The target was a DUF2277 domain-containing protein from Nocardia.

Target sequence: MGSNITLLRGLEPRATDQEIFAAAQEYVRKVGGLTGLSYVTKPAFDKAVAAVAEATTTLLAELPDHPIAATAEPPLRRSGDLV

Starting nanobody (VHH), numbered sequentially along the chain: QVQLVESGGGLVQAGDSLRLSCAASGRTDGVRTMAWFRQAPGKEREFVAAIIWLFGSTYYADSVRGRFTISKDNAKNTVNLRMNSLKSEDTAIYYCAAGRSFSPEKAADPDNMAYWGQGTQVTVSS

All structures and outcomes described here were predicted by computation, and none was measured.

## Mutant 1: position 55

The first mutant had isoleucine in place of Phe55, in the binder's CDR2. The starting design could not be placed reliably on the target, so the phenylalanine had no known partners. The mutant ranked about the same, and the start remained the incumbent. Ile55 lay against the target's Phe21 and Asp46, but this contact brought no evident advantage.

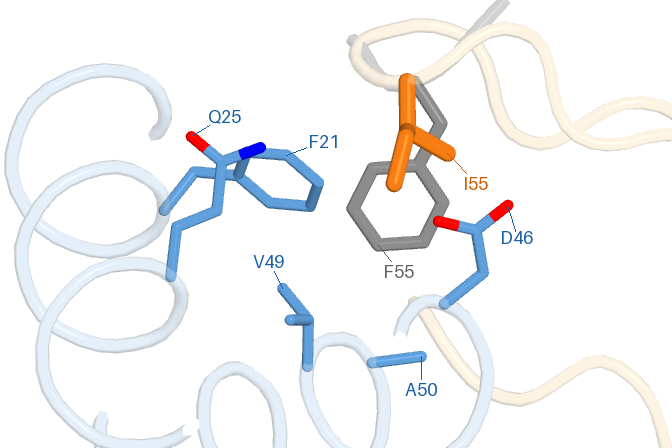
Isoleucine (new, orange) in place of Phe55 (old, gray), with target residues including Phe21, Asp46 and Val49 in blue. Throughout, dashed lines are the polar contacts of just the one model drawn; the text follows the consensus of the predictions, so the two can differ.

## Mutant 2: position 103

Leucine went in place of Ser103, a CDR3 residue whose contacts were likewise undefined. The calculation favored this mutant, which became the incumbent. Leu103 rested on Ala51 and Glu54 of a target helix. Unlike serine, leucine can cover an alanine and the methylene groups of a glutamate, which probably helped seat the loop.

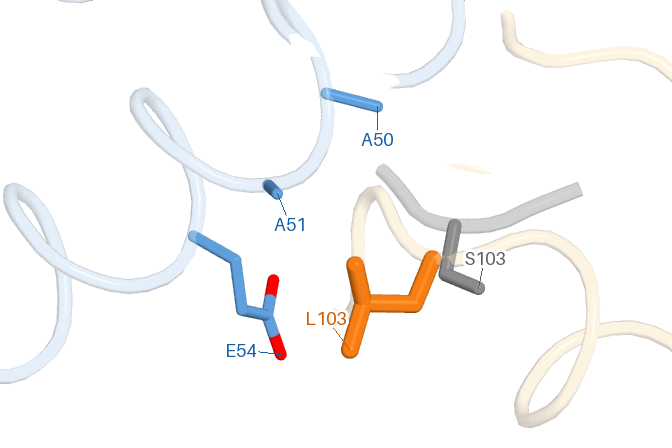
Leucine in place of Ser103, with target Ala50, Ala51 and Glu54.

## Mutant 3: position 32

This mutant carried serine in place of Arg32, a CDR1 residue that lay against the target's Asp17 and formed a salt bridge with it. It was far inferior by the score. No dependable binding mode remained, presumably because serine has neither the charge nor the reach to hold that carboxylate.

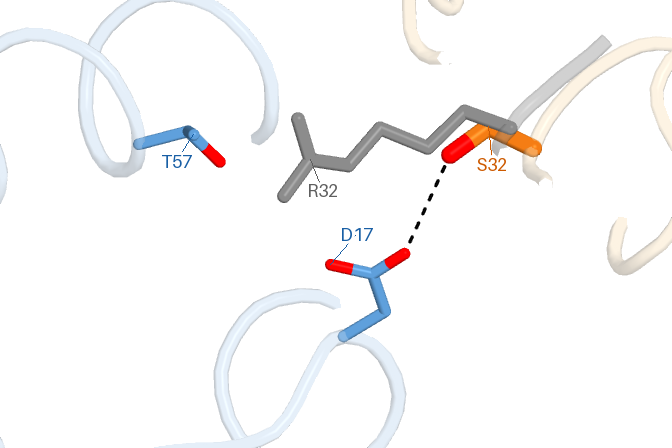
Serine in place of Arg32, with target Asp17 and Thr57.

## Mutant 4: position 101

Aspartate was put in place of Ser101 in CDR3, which had been hydrogen-bonded to the target's Glu54. The mutant ranked far worse, and its position on the target became uncertain. The likely cause was the exchange of a hydrogen-bond donor for a negative charge beside another negative charge.

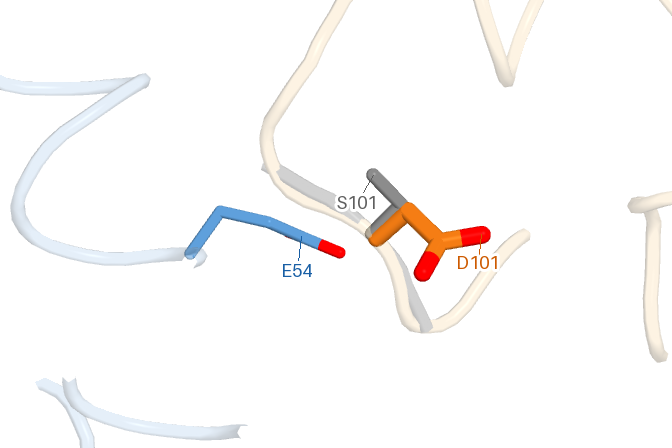
Aspartate in place of Ser101, with target Glu54.

## Mutant 5: positions 57 and 106

Two changes came together: aspartate in place of Ser57 in CDR2, and arginine in place of Lys106 in CDR3. The serine had hydrogen-bonded to the target's Asp46, and the lysine had formed a salt bridge with its Glu54. The calculation disfavored the pair and found no reliable arrangement of the complex. Repulsion between Asp57 and Asp46 was plausible, since the arginine at least preserved its charge, but neither change was tested alone.

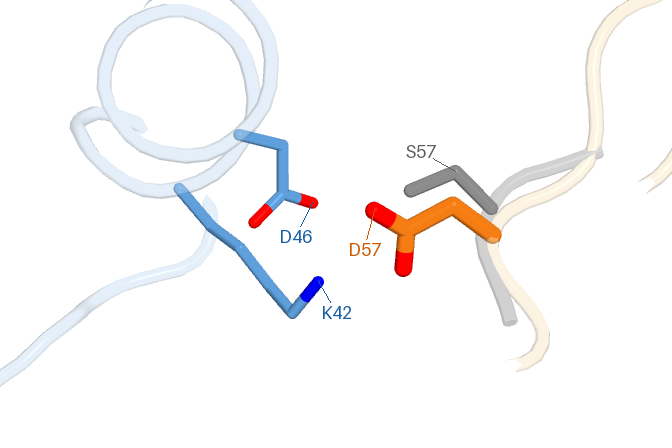
Aspartate in place of Ser57, with target Lys42 and Asp46.

## Mutant 6: positions 55 and 112

Leucine in place of Phe55 was combined with serine in place of Asn112. The phenylalanine had touched the target's Phe21 and Asp46, while the asparagine, in CDR3, had no lasting partner on the target. Superior by the score, this mutant became the incumbent with both changes. Leu55 kept the old contacts and added target Val49 and Ala50, whereas Ser112 stayed clear. An aliphatic side chain may have fitted this largely nonpolar patch better than a flat ring, although the credit could not be divided.

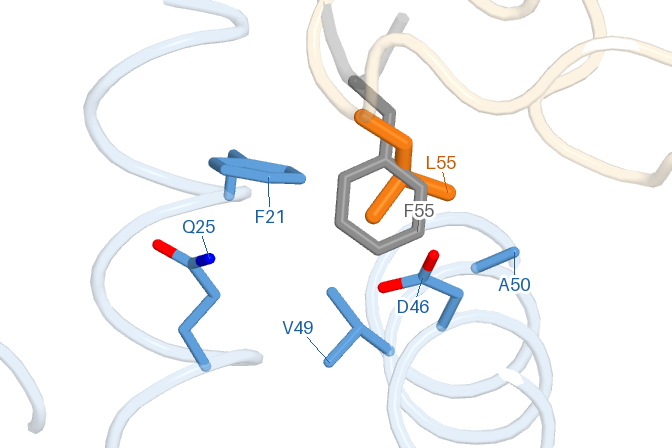
Leucine in place of Phe55, with target Phe21, Asp46, Val49 and Ala50.

## Mutant 7: position 103

Glycine in place of Leu103 removed the binder side chain resting on the target's Glu54. The result was strongly disfavored by the calculation, and the nanobody no longer docked convincingly. Lost nonpolar cover, perhaps with a more flexible loop, would explain this and agree with leucine's earlier advantage over serine.

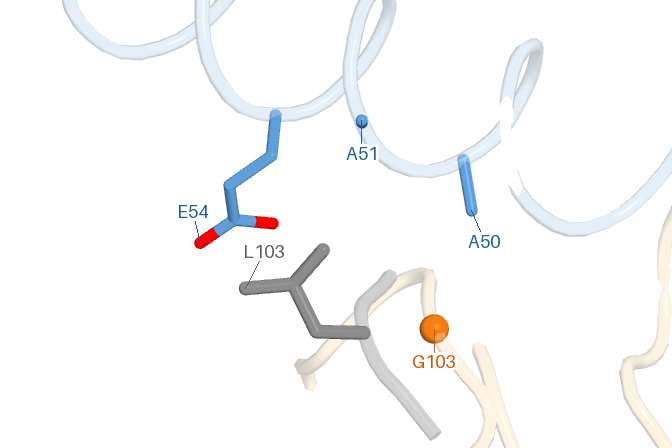
Glycine in place of Leu103, with target Ala50, Ala51 and Glu54.

## Mutant 8: position 55

Histidine was tried in place of Leu55, which contacted the target's Phe21, Asp46, Val49 and Ala50. The mutant ranked worse. His55 kept only Phe21 and Asp46, although the binder's Leu103 regained target Ala51. Like phenylalanine, histidine missed Val49 and Ala50, suggesting that a ring, here also a polar one, suited the patch poorly.

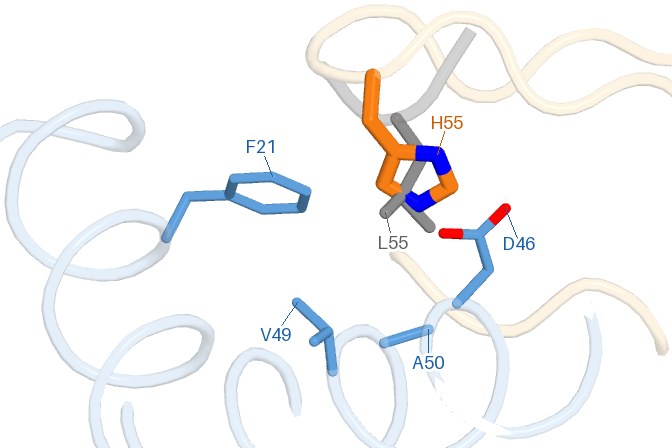
Histidine in place of Leu55, with target Phe21, Asp46, Val49 and Ala50.

## Mutant 9: position 30

Arginine went in place of Gly30, a CDR1 residue that only grazed the target's Asp17. The score was essentially level, and the incumbent stayed. Arg30 brushed target Arg14 and Asp17 without forming a salt bridge. Any attraction to the aspartate may have been offset by the like charge nearby.

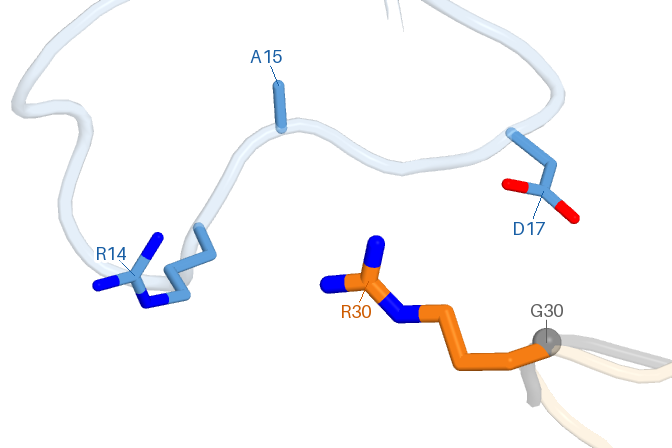
Arginine in place of Gly30, with target Arg14, Ala15 and Asp17.

## Mutant 10: position 55

The binder received isoleucine in place of Leu55, the residue lying on the target's Phe21, Asp46, Val49 and Ala50. This mutant ranked better and took over as the incumbent. Ile55 had the same partners, so the contacts did not explain the gain; branching nearer the backbone may have refined the fit. Isoleucine had made no difference against phenylalanine in the starting design, so its value perhaps depended on Leu103 first seating CDR3.

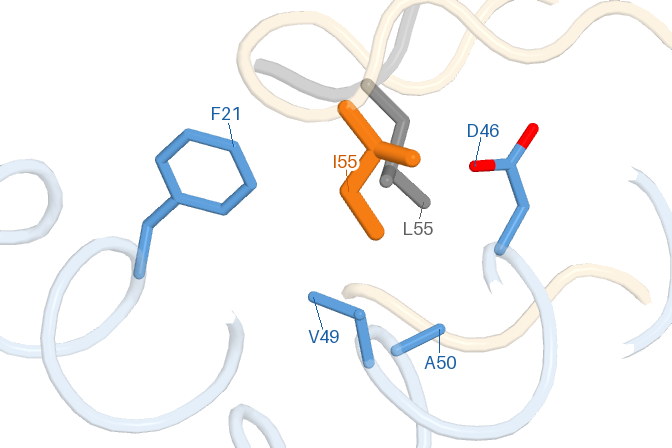
Isoleucine in place of Leu55, with target Phe21, Asp46, Val49 and Ala50.

## Mutant 11: positions 108 and 113

This mutant had methionine in place of Ala108 and isoleucine in place of Met113, CDR3 residues that did not consistently touch the target. The calculation was indifferent, and neither change was kept. The binder's Phe102 picked up packing against target Glu54, but both new side chains remained off the interface, where they probably had little to offer.

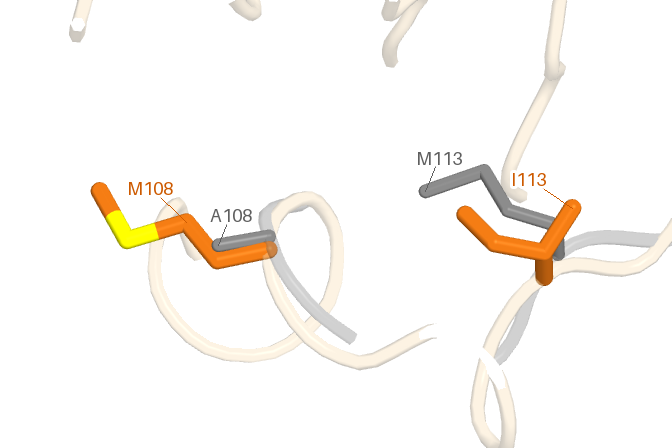
Methionine in place of Ala108 and isoleucine in place of Met113, with no target residue near enough to draw.

## Mutant 12: position 59

Leucine was put in place of Tyr59 in CDR2, which lightly touched the target's Asp46 and Lys47. The mutant proved inferior by the score. Leu59 made no steady contact, the binder's Ile55 lost target Val49, and its Ser57 traded packing on Asp46 for a hydrogen bond. The tyrosine may therefore have helped to position its neighbors.

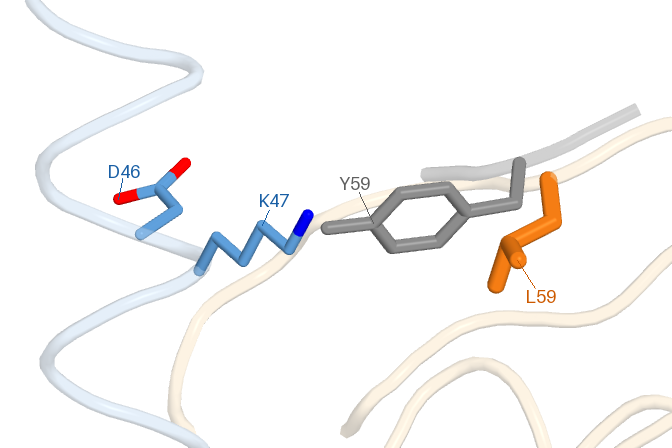
Leucine in place of Tyr59, with target Asp46 and Lys47.

## Mutant 13: position 102

Lysine went in place of Phe102 in CDR3. The phenylalanine had packed against the target's Asp17, Ala50 and Ala53, and its backbone had hydrogen-bonded to Glu54. The mutant ranked far worse and could not be placed with confidence. Despite the acids nearby, a flexible, charged side chain was apparently no substitute for a broad ring over the alanines.

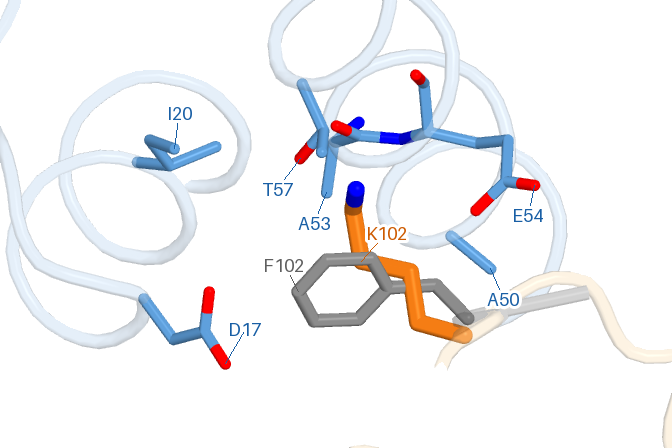
Lysine in place of Phe102, laid onto the earlier design's pose, with target Asp17, Ala50, Ala53 and Glu54.

## Mutant 14: positions 111 and 113

Asparagine in place of Asp111 was paired with isoleucine in place of Met113. Neither binder residue had a persistent target contact. The ranking hardly moved, and the incumbent stood. The binder's Phe102 again gained packing on target Glu54, while the altered residues stayed away from the target, which probably explained the tolerance.

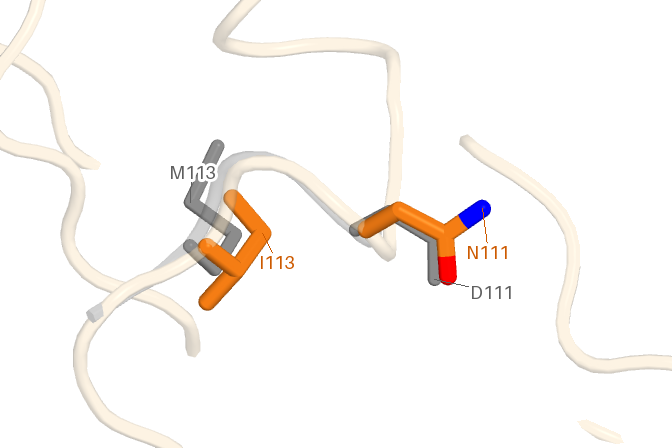
Asparagine in place of Asp111 and isoleucine in place of Met113, with no target residue near enough to draw.

## Mutant 15: positions 101 and 103

Threonine in place of Ser101 came with glycine in place of Leu103. Both binder residues had engaged the target's Glu54, the serine by a hydrogen bond and the leucine by packing. The calculation heavily disfavored the mutant and left its orientation unresolved. Gly103 alone had done as much to an earlier incumbent, so threonine could not be judged.

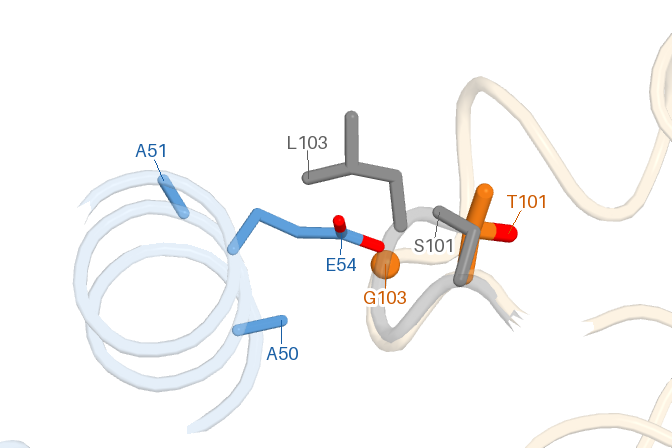
Glycine in place of Leu103 and threonine in place of Ser101, with target Ala50, Ala51 and Glu54.

## Mutant 16: position 101

Aspartate in place of Ser101 was tried again, now alongside Ile55 and Ser112, with the serine still hydrogen-bonded to the target's Glu54. Once more the mutant ranked far worse and had no trustworthy placement. The gains elsewhere apparently could not offset the pairing of like charges.

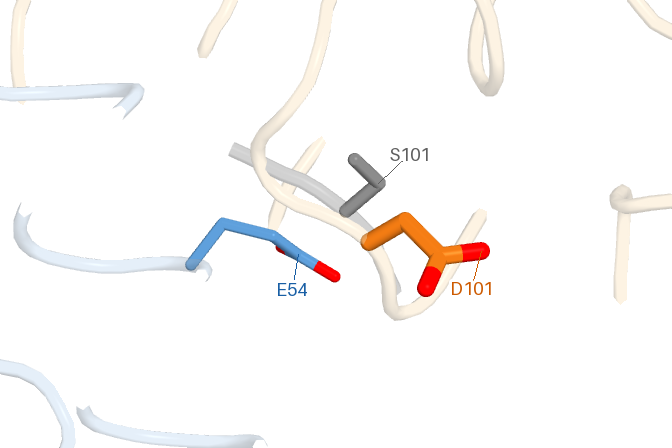
Aspartate in place of Ser101, with target Glu54.

## Mutant 17: position 102

Valine was put in place of Phe102, whose ring met the target's Asp17, Ala50 and Ala53 and whose backbone bonded to Glu54. By the score, the mutant was greatly inferior. Val102 retained the backbone bond and touched target Phe21, Ala50 and Glu54, but not Asp17 or Ala53. The binder's Leu103 gained Ala51, while its Ile55 lost Asp46, Val49 and Ala50. Nonpolar character alone seemed insufficient: the ring's size and shape probably held both loops in register.

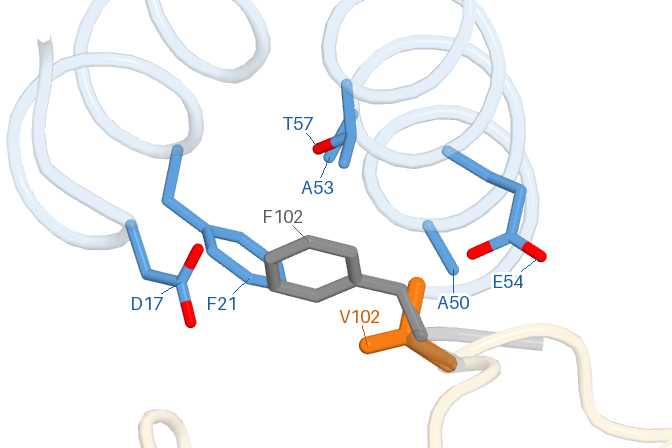
Valine in place of Phe102, with target Asp17, Phe21, Ala50, Ala53 and Glu54.

## What the predictions favor

Mutant 10 was the best design, carrying Ile55, Leu103 and Ser112. It ranked far better than the start, and its interface was predicted with moderate confidence.

Its sequence: QVQLVESGGGLVQAGDSLRLSCAASGRTDGVRTMAWFRQAPGKEREFVAAIIWLIGSTYYADSVRGRFTISKDNAKNTVNLRMNSLKSEDTAIYYCAAGRSFLPEKAADPDSMAYWGQGTQVTVSS

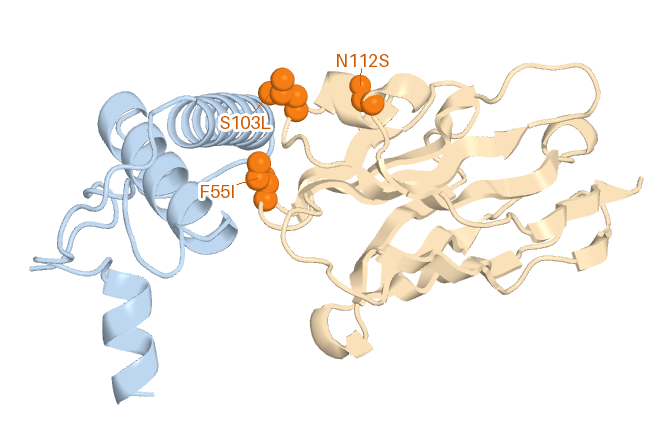
The whole final complex, with the target pale blue, the binder pale orange and the side chains that differ from the start as orange spheres.

The predictions favored nonpolar cover of the target's helical surface, with complementary polar partners for its acids. In CDR2, an aliphatic residue at 55, best of all isoleucine, covered target Phe21, Asp46, Val49 and Ala50. Beside it, the binder's Leu54, never varied, lay on Asp17, Gln18 and Phe21, and its Ser57 on Asp46. In CDR3, the preference was for a large ring at 102 over the target's Ala50 and Ala53, and for leucine at 103 against Glu54. That glutamate also took hydrogen bonds from Ser101 and the backbone of Phe102, while target Asp17 paired with the long, positive Arg32 of CDR1.

Changes away from the interface offered no demonstrable gain. The calculation disfavored shortening the binder's Arg32, Phe102 or Leu103, putting lysine at 102 or histidine at 55, and exchanging Tyr59 for leucine. It also argued against setting an acid opposite the target's acids, clearly at 101 and possibly at 57.